# Reading the interface of a phosphatase-binding minibinder

Target, a histidine phosphatase family protein from the Terrabacteria group: MELLLVRHALPVRVVNSATGVVTKPVLSSLGWRQARAVADWLAGTMPGGPPTEQVDAVYASTFSRARQTAEPLAERLDMEVRIEQGLDEYDSDESEYIPVEELKATGDSRWRDLVSGDAIPDLEMFTVQVVAGVDRIIAAHPGQRVVAFCHGGTIAAYMAHLLGLDRVFFFEAAYTSVNRVLAASTGERSLGSLNEIAHLQVAGVPTYLPDG

Starting binder, 94 residues: SDDDEDDAEFLDEIDFDNITEDDFDTIIEQEFKDSNGDDIYVGLMNIKGFLFLEVDNPYDSELFFMPKKTRKKILKSVSKNNNVDLSEFIKALD

Co-folded model of the target and the binder:
């Protein structure tokens, strides 16, 4: 089977301009363009793109930003989005989410703590939960191709486990990047690819924020 | 409504967990270039009966709730802070 781990699209913070209170993030308009681009790419409906991937199931984490990113693909395939809690990111509250790209771009030192894992109170438990969630999906879909919408930390943690790396957050997954796991029926797992963003480049959708 | 500050208290009534792309009713939108040549997107939209201004740039992505009293103030602030001409957005409020 093949599992495609896709990072959620660019979220936007909802700011109450009268109070300054920040609420739970939703996808930005750019984020919806990114979600449509990966959906069209995988469904085979993008002009100049590849034929359909032949997707058998669509999953998302419990987080709104991941579920929203999954919806355009699920709609195109006439599928429901299945929820897998093991795909959840390490943040304790969705309303406190600040993208690492934003922290990095503004020079906020917290981005270094996040990418090193020092800001994660129980990184080992996070990794265990991610691996268990991914393993549940793989076990449920022998011989199939599955797309799972999740988070940068989730993808990095699983791939570090797969590769036997000590550094959990060893790479930065782009918004809507496709990251592939190949799972043999004999139990072997291998890295298929990391950080595929061709759908954004072909669609002319912005993919990256500048370094801070 | 003459009670724009009271409208701000109702923002929590929006079920952001169930917002879809079709809930975004864009009134006016435009892409600009900053001094570095990076794209800046500004969009004025209705979401679930409330007016919002979205500002996407390489450093930040924000969705500002637009109470009636503060609409022009927010547009002028965004125009100044990003060095972009939002005069057509101000006209769209009328």
């Amino acid at each position: 089977m093949e599992l495609l781990l896709v990072r959620h699209a660019l979220p936007v913070r909802v700011v109450n301009s009268a109070t300054g209170v920040v609420t739970k993030p939703v996808l930005s308009s750019l984020g919806w363009r990114q979600a449509r681009a990966v959906a069209d790419w995988l469904a085979g409906t993008m002009p100049g793109g590849p034929p359909t991937e032949q997707v058998d199931a669509v999953y998302a984490s419990t987080f709104s930003r991941a579920r929203q990113t999954a919806e355009p693909l699920a709609e195109r395939l006439d599928m429901e989005v299945r929820i897998e809690q093991g795909l959840d990111e390490y943040d304790s509250d969705e309303s406190e989410y600040i993208p690492v790209e934003e922290l990095k771009a503004t020079g906020d030192s917290r981005w270094r703590d996040l990418v090193s894992g020092d800001a994660i109170p129980d990184l080992e438990m996070f990794t265990v939960q991610v691996v268990a969630g991914v393993d549940r999906i793989i076990a449920a879909h022998p011989g199939q191709r599955v797309v799972a919408f999740c988070h940068g930390g989730t993808i990095a943690a699983y791939m570090a486990h797969l590769l036997g790396l000590d550094r959990v957050f060893f790479f930065e997954a782009a918004y809507t990047s496709v990251n592939r796991v190949l799972a043999a029926s004999t139990g072997e797992r291998s890295l298929g690819s990391l950080n595929e963003i061709a759908h954004l480049q072909v669609a002319g959708v912005p993919t990256y924020l500048p370094d801070g | 409504s003459d009670d724009d500050e009271d409208d701000a208290e109702f923002l929590d009534e929006i079920d952001f967990d169930n917002i879809t792309e079709d809930d975004f009713d864009t009134i006016i939108e435009q892409e600009f270039k900053d001094s570095n040549g990076d794209d800046i997107y500004v969009g004025l939209m209705n979401i679930k009966g409330f007016l919002f201004l979205e500002v996407d740039n390489p450093y930040d992505s924000e969705l500002f709730f637009m109470p009636k009293k503060t609409r022009k103030k927010i547009l002028k602030s965004v125009s100044k802070n990003n060095n972009v001409d939002l005069s057509e957005f101000i006209k769209a409020l009328d």

The site centred on the target's Arg13–Asn16 strand and the helix beginning at Ser29, with Glu102–Thr106 and the C-terminal loop nearby. The binder's fourth strand paired with that target strand. None of these binders was made or assayed, so structures and outcomes alike are computed. Each design mutated the incumbent, the best binder up to that point, and was compared with it.

## Design 1: position 63

Tyrosine went in place of Leu63, which lay against target Val12 and Val14 and made backbone hydrogen bonds with target Arg13 and Val15. The mutation undermined the predicted interaction. No reliable binding pose emerged, perhaps because a large ring with a polar tip suited this valine patch poorly.

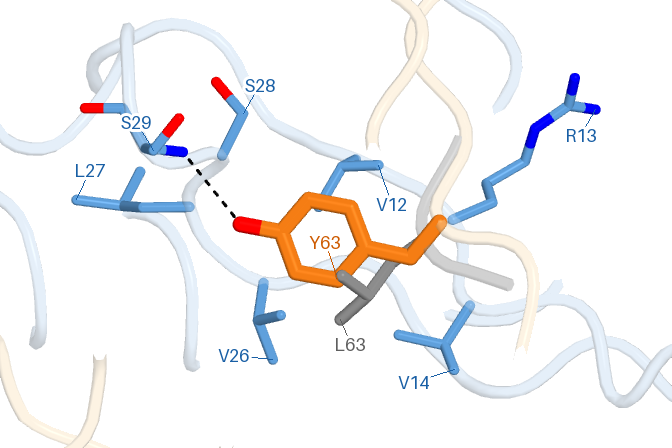
Tyrosine (orange) in place of Leu63 (gray), with target residues including Val12 and Val14 in blue. Only one of the repeated predictions is pictured each time, with dashes for its possible hydrogen bonds; the text counts only contacts that most of the models share.

## Design 2: positions 8 and 56

Glycine went in place of Ala8, whose backbone hydrogen-bonded to target Asn16, and alanine in place of Asp56, which grazed target Ser28 and Leu30. The mutant roughly preserved predicted binding. Both new residues made only faint contact. Binder Pro58 gained packing on target Tyr208 while binder Phe65 lost contacts, possibly an even trade.

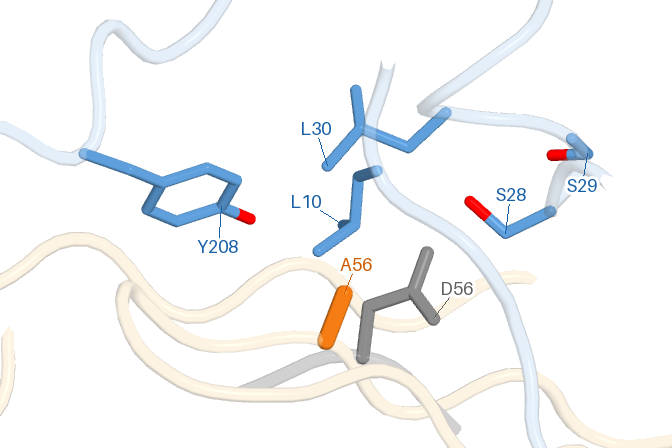
Alanine in place of Asp56, near target Leu10, Ser28, Leu30 and Tyr208.

## Design 3: position 59

Aspartate went in place of Tyr59, a loop residue resting on target Ala105. According to the model, this increased binding, and the design became the incumbent. Asp59 still rested on Ala105, and binder Phe16 lost a backbone hydrogen bond to target Gln68, so the contacts did not explain the gain.

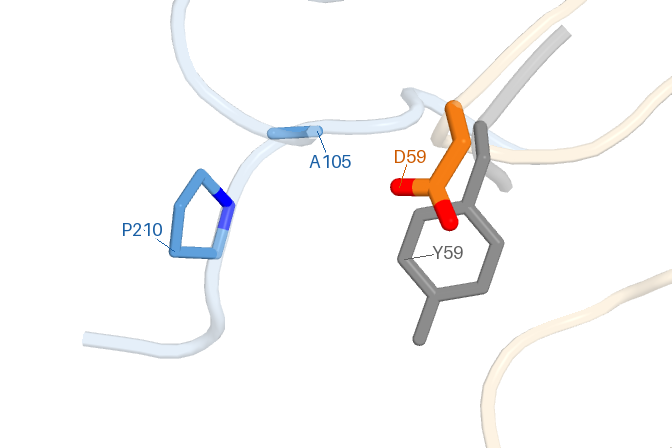
Aspartate in place of Tyr59, near target Ala105 and Pro210.

## Design 4: position 59

Next came glutamate in place of Asp59, again beside target Ala105. Predicted affinity was essentially unchanged. The longer acid kept that contact, suggesting that exact reach mattered little here.

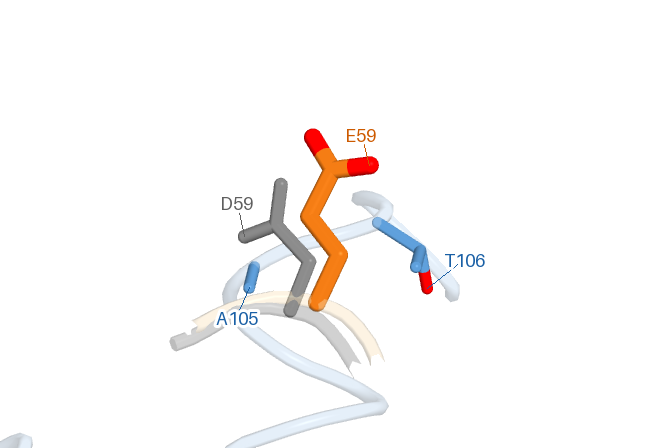
Glutamate in place of Asp59, near target Ala105 and Thr106.

## Design 5: position 16

Valine went in place of Phe16, whose ring covered target Val14 and Val26. The computed effect on binding was unfavorable. The model found no dependable pose; in this background, valine may have covered too little of the hydrophobic patch.

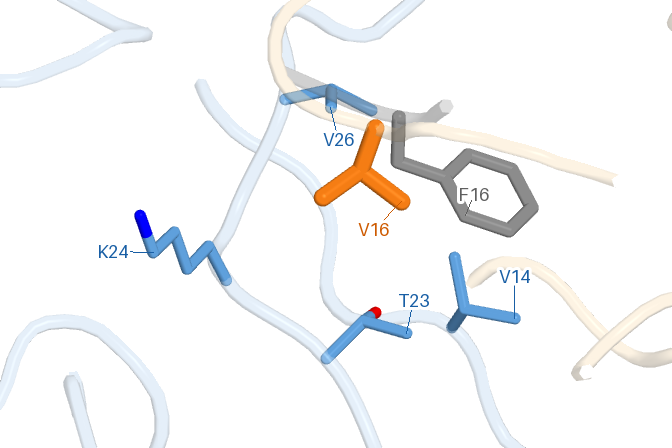
Valine in place of Phe16, near target Val14, Lys24 and Val26.

## Design 6: positions 57 and 61

Serine went in place of Asn57, which brushed target Tyr208, and asparagine in place of Ser61, which touched target Val12 and paired with the backbone of target Arg13. Together they reinforced the predicted interaction, and both were carried forward.

Ser57 remained peripheral. Asn61 kept the old contacts and added side-chain and backbone hydrogen bonds to target Glu102, although binder Glu62 lost its salt bridge to target Arg13. An amide donating to a carboxylate was a plausible source of the gain, but neither mutation was tried alone.

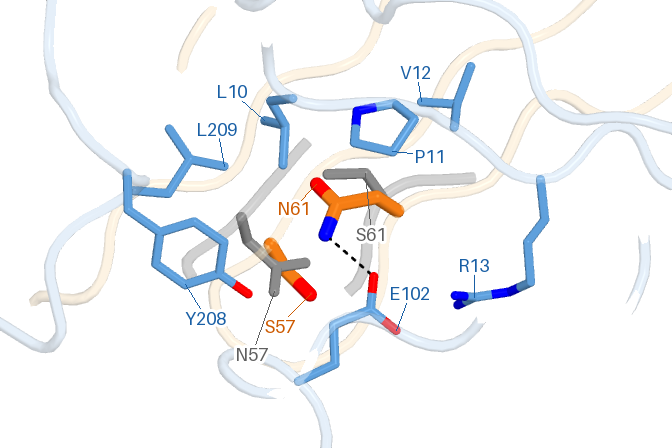
Asparagine in place of Ser61 and serine in place of Asn57, near target Val12, Arg13, Glu102 and Tyr208.

## Design 7: position 59

Isoleucine went in place of Asp59, which now touched target Ala105 and Thr106. Modelled binding was preserved. Ile59 touched the same pair, so a negative charge seemed unnecessary here.

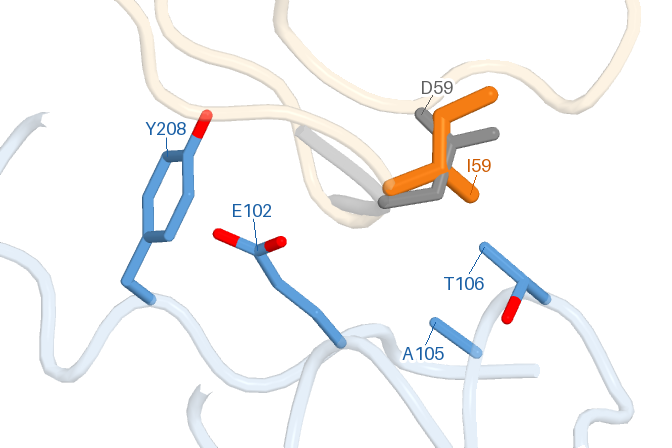
Isoleucine in place of Asp59, near target Glu102, Ala105 and Thr106.

## Design 8: position 63

Tyrosine in place of Leu63 was tried on the current incumbent, where the leucine still sat on target Val12 and Val14 within the paired strands. According to the model, binding decreased sharply. Again there was no trustworthy pose, consistent with a bulky ring disturbing the strand pairing.

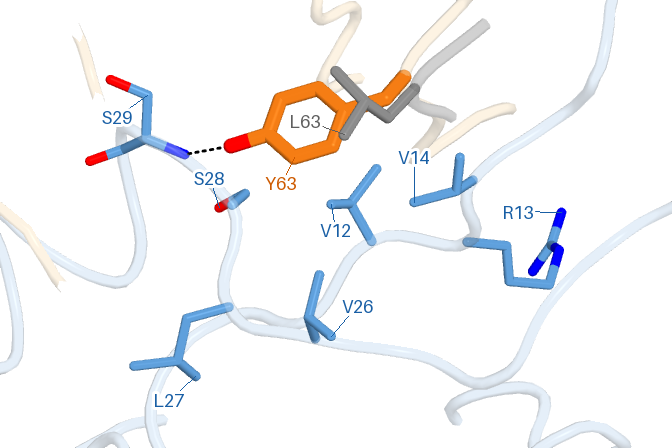
Tyrosine in place of Leu63, facing target Val12, Arg13 and Val14.

## Design 9: positions 16 and 66

Valine went in place of Phe16, which covered target Val14 and Val26, and glutamate in place of Met66, which skimmed target Ser17. Predicted affinity was about the same.

Val16 packed on target Lys24 and Val26, Glu66 stayed marginal, and binder Phe65 gained a backbone hydrogen bond to target Ser17. The ring was therefore not always required. Either Glu66 or the mutations adopted in design 6 could have accounted for the difference from design 5.

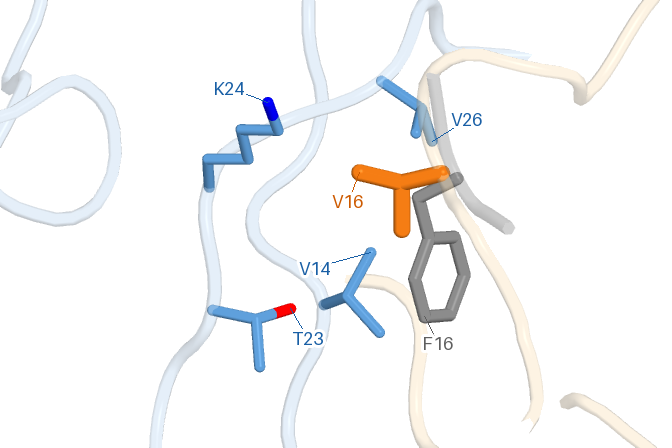
Valine in place of Phe16, beside target Val14, Lys24 and Val26.

## Design 10: position 56

Histidine went in place of Asp56, a third-strand residue that only grazed target Val12, Ser28 and Leu209. The computed effect was strongly favorable, making this the new incumbent.

His56 packed on target Leu10 and Leu30. Elsewhere, binder Phe24 reached target Ser28 and Ser29, and binder Glu29 formed a salt bridge with target Arg33, while some packing on target Val12 and Ser29 was lost. The ring probably covered leucine surface that aspartate, and alanine in design 2, were too small to cover well.

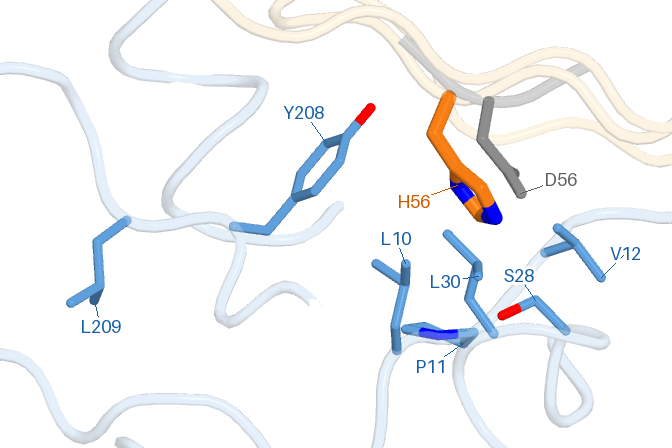
Histidine in place of Asp56, near target Leu10, Val12, Ser28 and Leu30.

## Design 11: position 38

Asparagine went in place of Asp38, which sat near the like charge of target Asp211. The predicted interaction was undisturbed. Asn38 scarcely met Asp211, so any repulsion it relieved was probably weak.

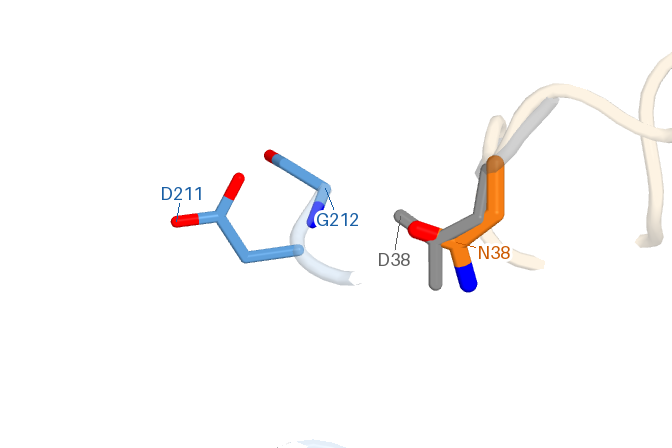
Asparagine in place of Asp38, near target Asp211 and Gly212.

## Design 12: position 11

Phenylalanine went in place of Leu11, in the first helix, where it lightly touched target Asn16. The mutant kept about the same predicted binding. Phe11 packed on Asn16, but covering this polar residue apparently offered little.

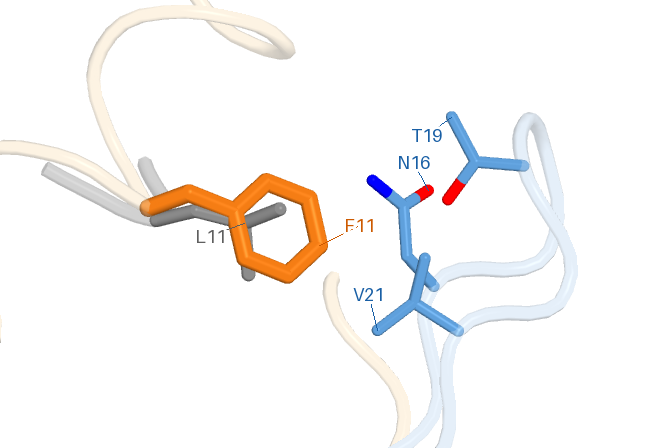
Phenylalanine in place of Leu11, near target Asn16, Thr19 and Val21.

## Design 13: position 10

Leucine went in place of Phe10, which leaned on target Asn16. In the model, binding was unaffected. Leu10 of the binder made no lasting contact, again suggesting that this packing contributed little.

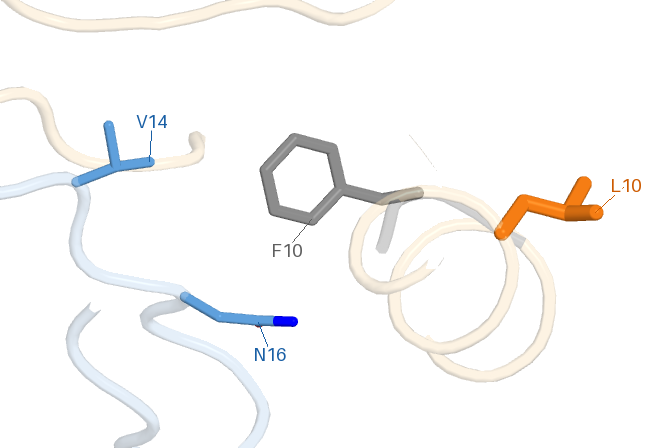
Leucine in place of Phe10, near target Val14 and Asn16.

## Design 14: position 54

Aspartate went in place of Glu54, which packed on target Ser28 and Ser29 and hydrogen-bonded to the backbone of target Ser29 and Leu30. Predicted affinity was greatly reduced.

Asp54 lost those hydrogen bonds, and the salt bridge from binder Glu29 to target Arg33 also disappeared. The first turn of a helix exposes backbone NH groups that suit a carboxylate. Aspartate, one methylene shorter, probably could not reach them.

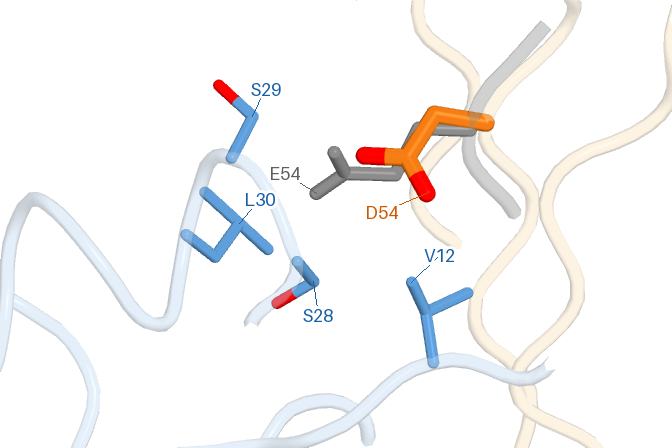
Aspartate in place of Glu54, near target Ser28, Ser29 and Leu30.

## Design 15: position 37

Asparagine went in place of Gly37, which had no persistent target contact. The computed effect was negligible. Asn37 just brushed target Asp211, probably too lightly to matter.

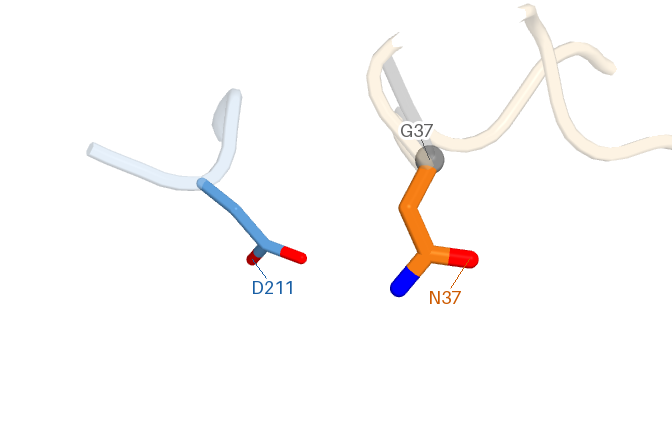
Asparagine in place of Gly37, near target Asp211.

## Design 16: positions 11 and 62

Phenylalanine went in place of Leu11, which skimmed target Asn16, and leucine in place of Glu62, which rested on target Val15. The pair left the predicted interaction much as it was. Phe11 packed on Asn16, and Leu62 on target Arg13 and Val15. Position 62 apparently accepted either an acidic or a hydrophobic side chain.

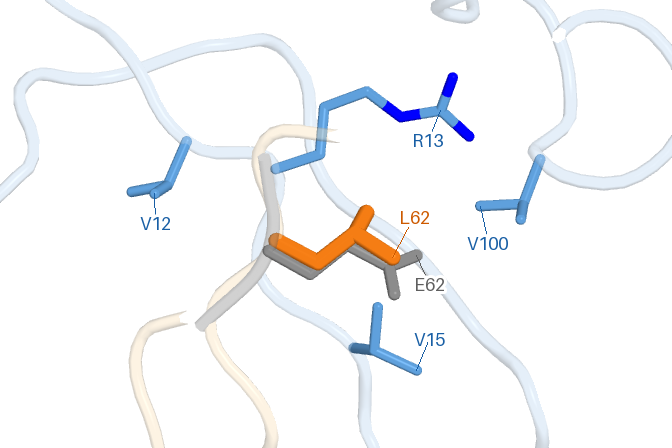
Leucine in place of Glu62, near target Arg13, Val15 and Val100.

## Design 17: position 59

Isoleucine again went in place of Asp59, which in this incumbent touched target Thr106. Predicted binding was maintained. Ile59 added contact with target Ala105 without evident benefit, as might be expected of a tolerant loop position.

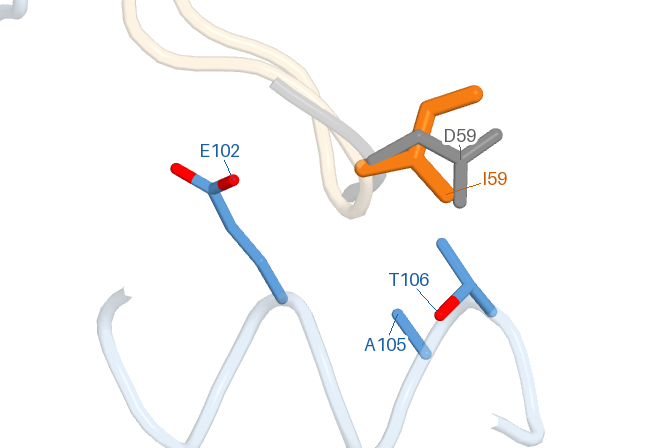
Isoleucine in place of Asp59, beside target Ala105 and Thr106.

## Design 18: position 54

Threonine went in place of Glu54, the hydrogen-bond partner of the target's Ser29 and Leu30 backbone. According to the model, binding fell steeply. No convincing pose remained. Threonine lacked both the charge and the length, and since aspartate had also fared poorly, reach looked important.

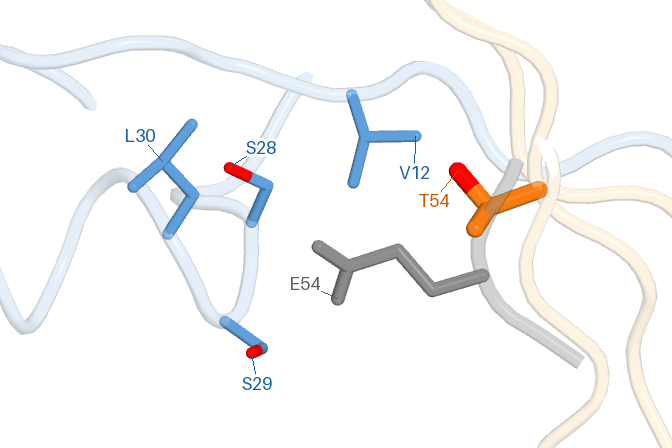
Threonine in place of Glu54, near target Ser28, Ser29 and Leu30.

## The best design

Design 10 was the best overall, with a confidently modelled interface and far better predicted binding than the start. It carried histidine in place of Asp56, serine in place of Asn57, aspartate in place of Tyr59 and asparagine in place of Ser61.

Its sequence: SDDDEDDAEFLDEIDFDNITEDDFDTIIEQEFKDSNGDDIYVGLMNIKGFLFLEVHSPDDNELFFMPKKTRKKILKSVSKNNNVDLSEFIKALD

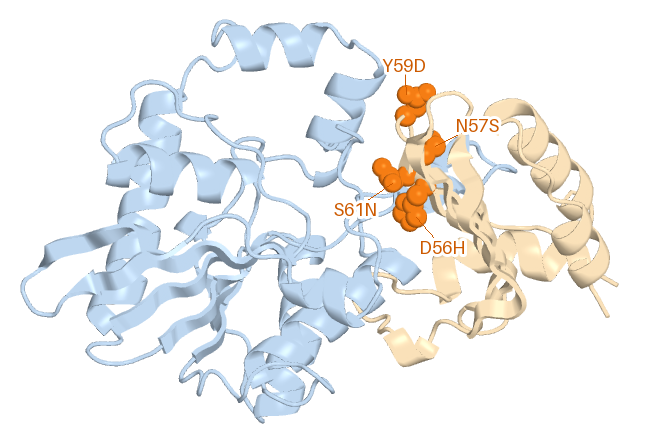
The final complex, with the target pale blue, the binder pale orange and the side chains that differ from the start as orange spheres.

## What this target wants from a binder

The predictions favored a strand, binder residues 61–65, paired with target Arg13–Val15, with leucine at 63 on target Val12 and Val14. They also favored glutamate at 54, long enough to reach the start of the target's Ser29 helix, and histidine at 56 against target Leu10 and Leu30. Asparagine at 61, hydrogen-bonded to target Glu102, looked useful, though it was only introduced alongside Ser57.

Phenylalanine was the safer choice at 16, where valine's outcome depended on context. At 59, aspartate, glutamate and isoleucine fared alike. Mutations at binder positions 10, 11, 37, 38 and 62 made little difference. The models argued against tyrosine at 59 or 63, and against shortening Glu54 to aspartate or threonine.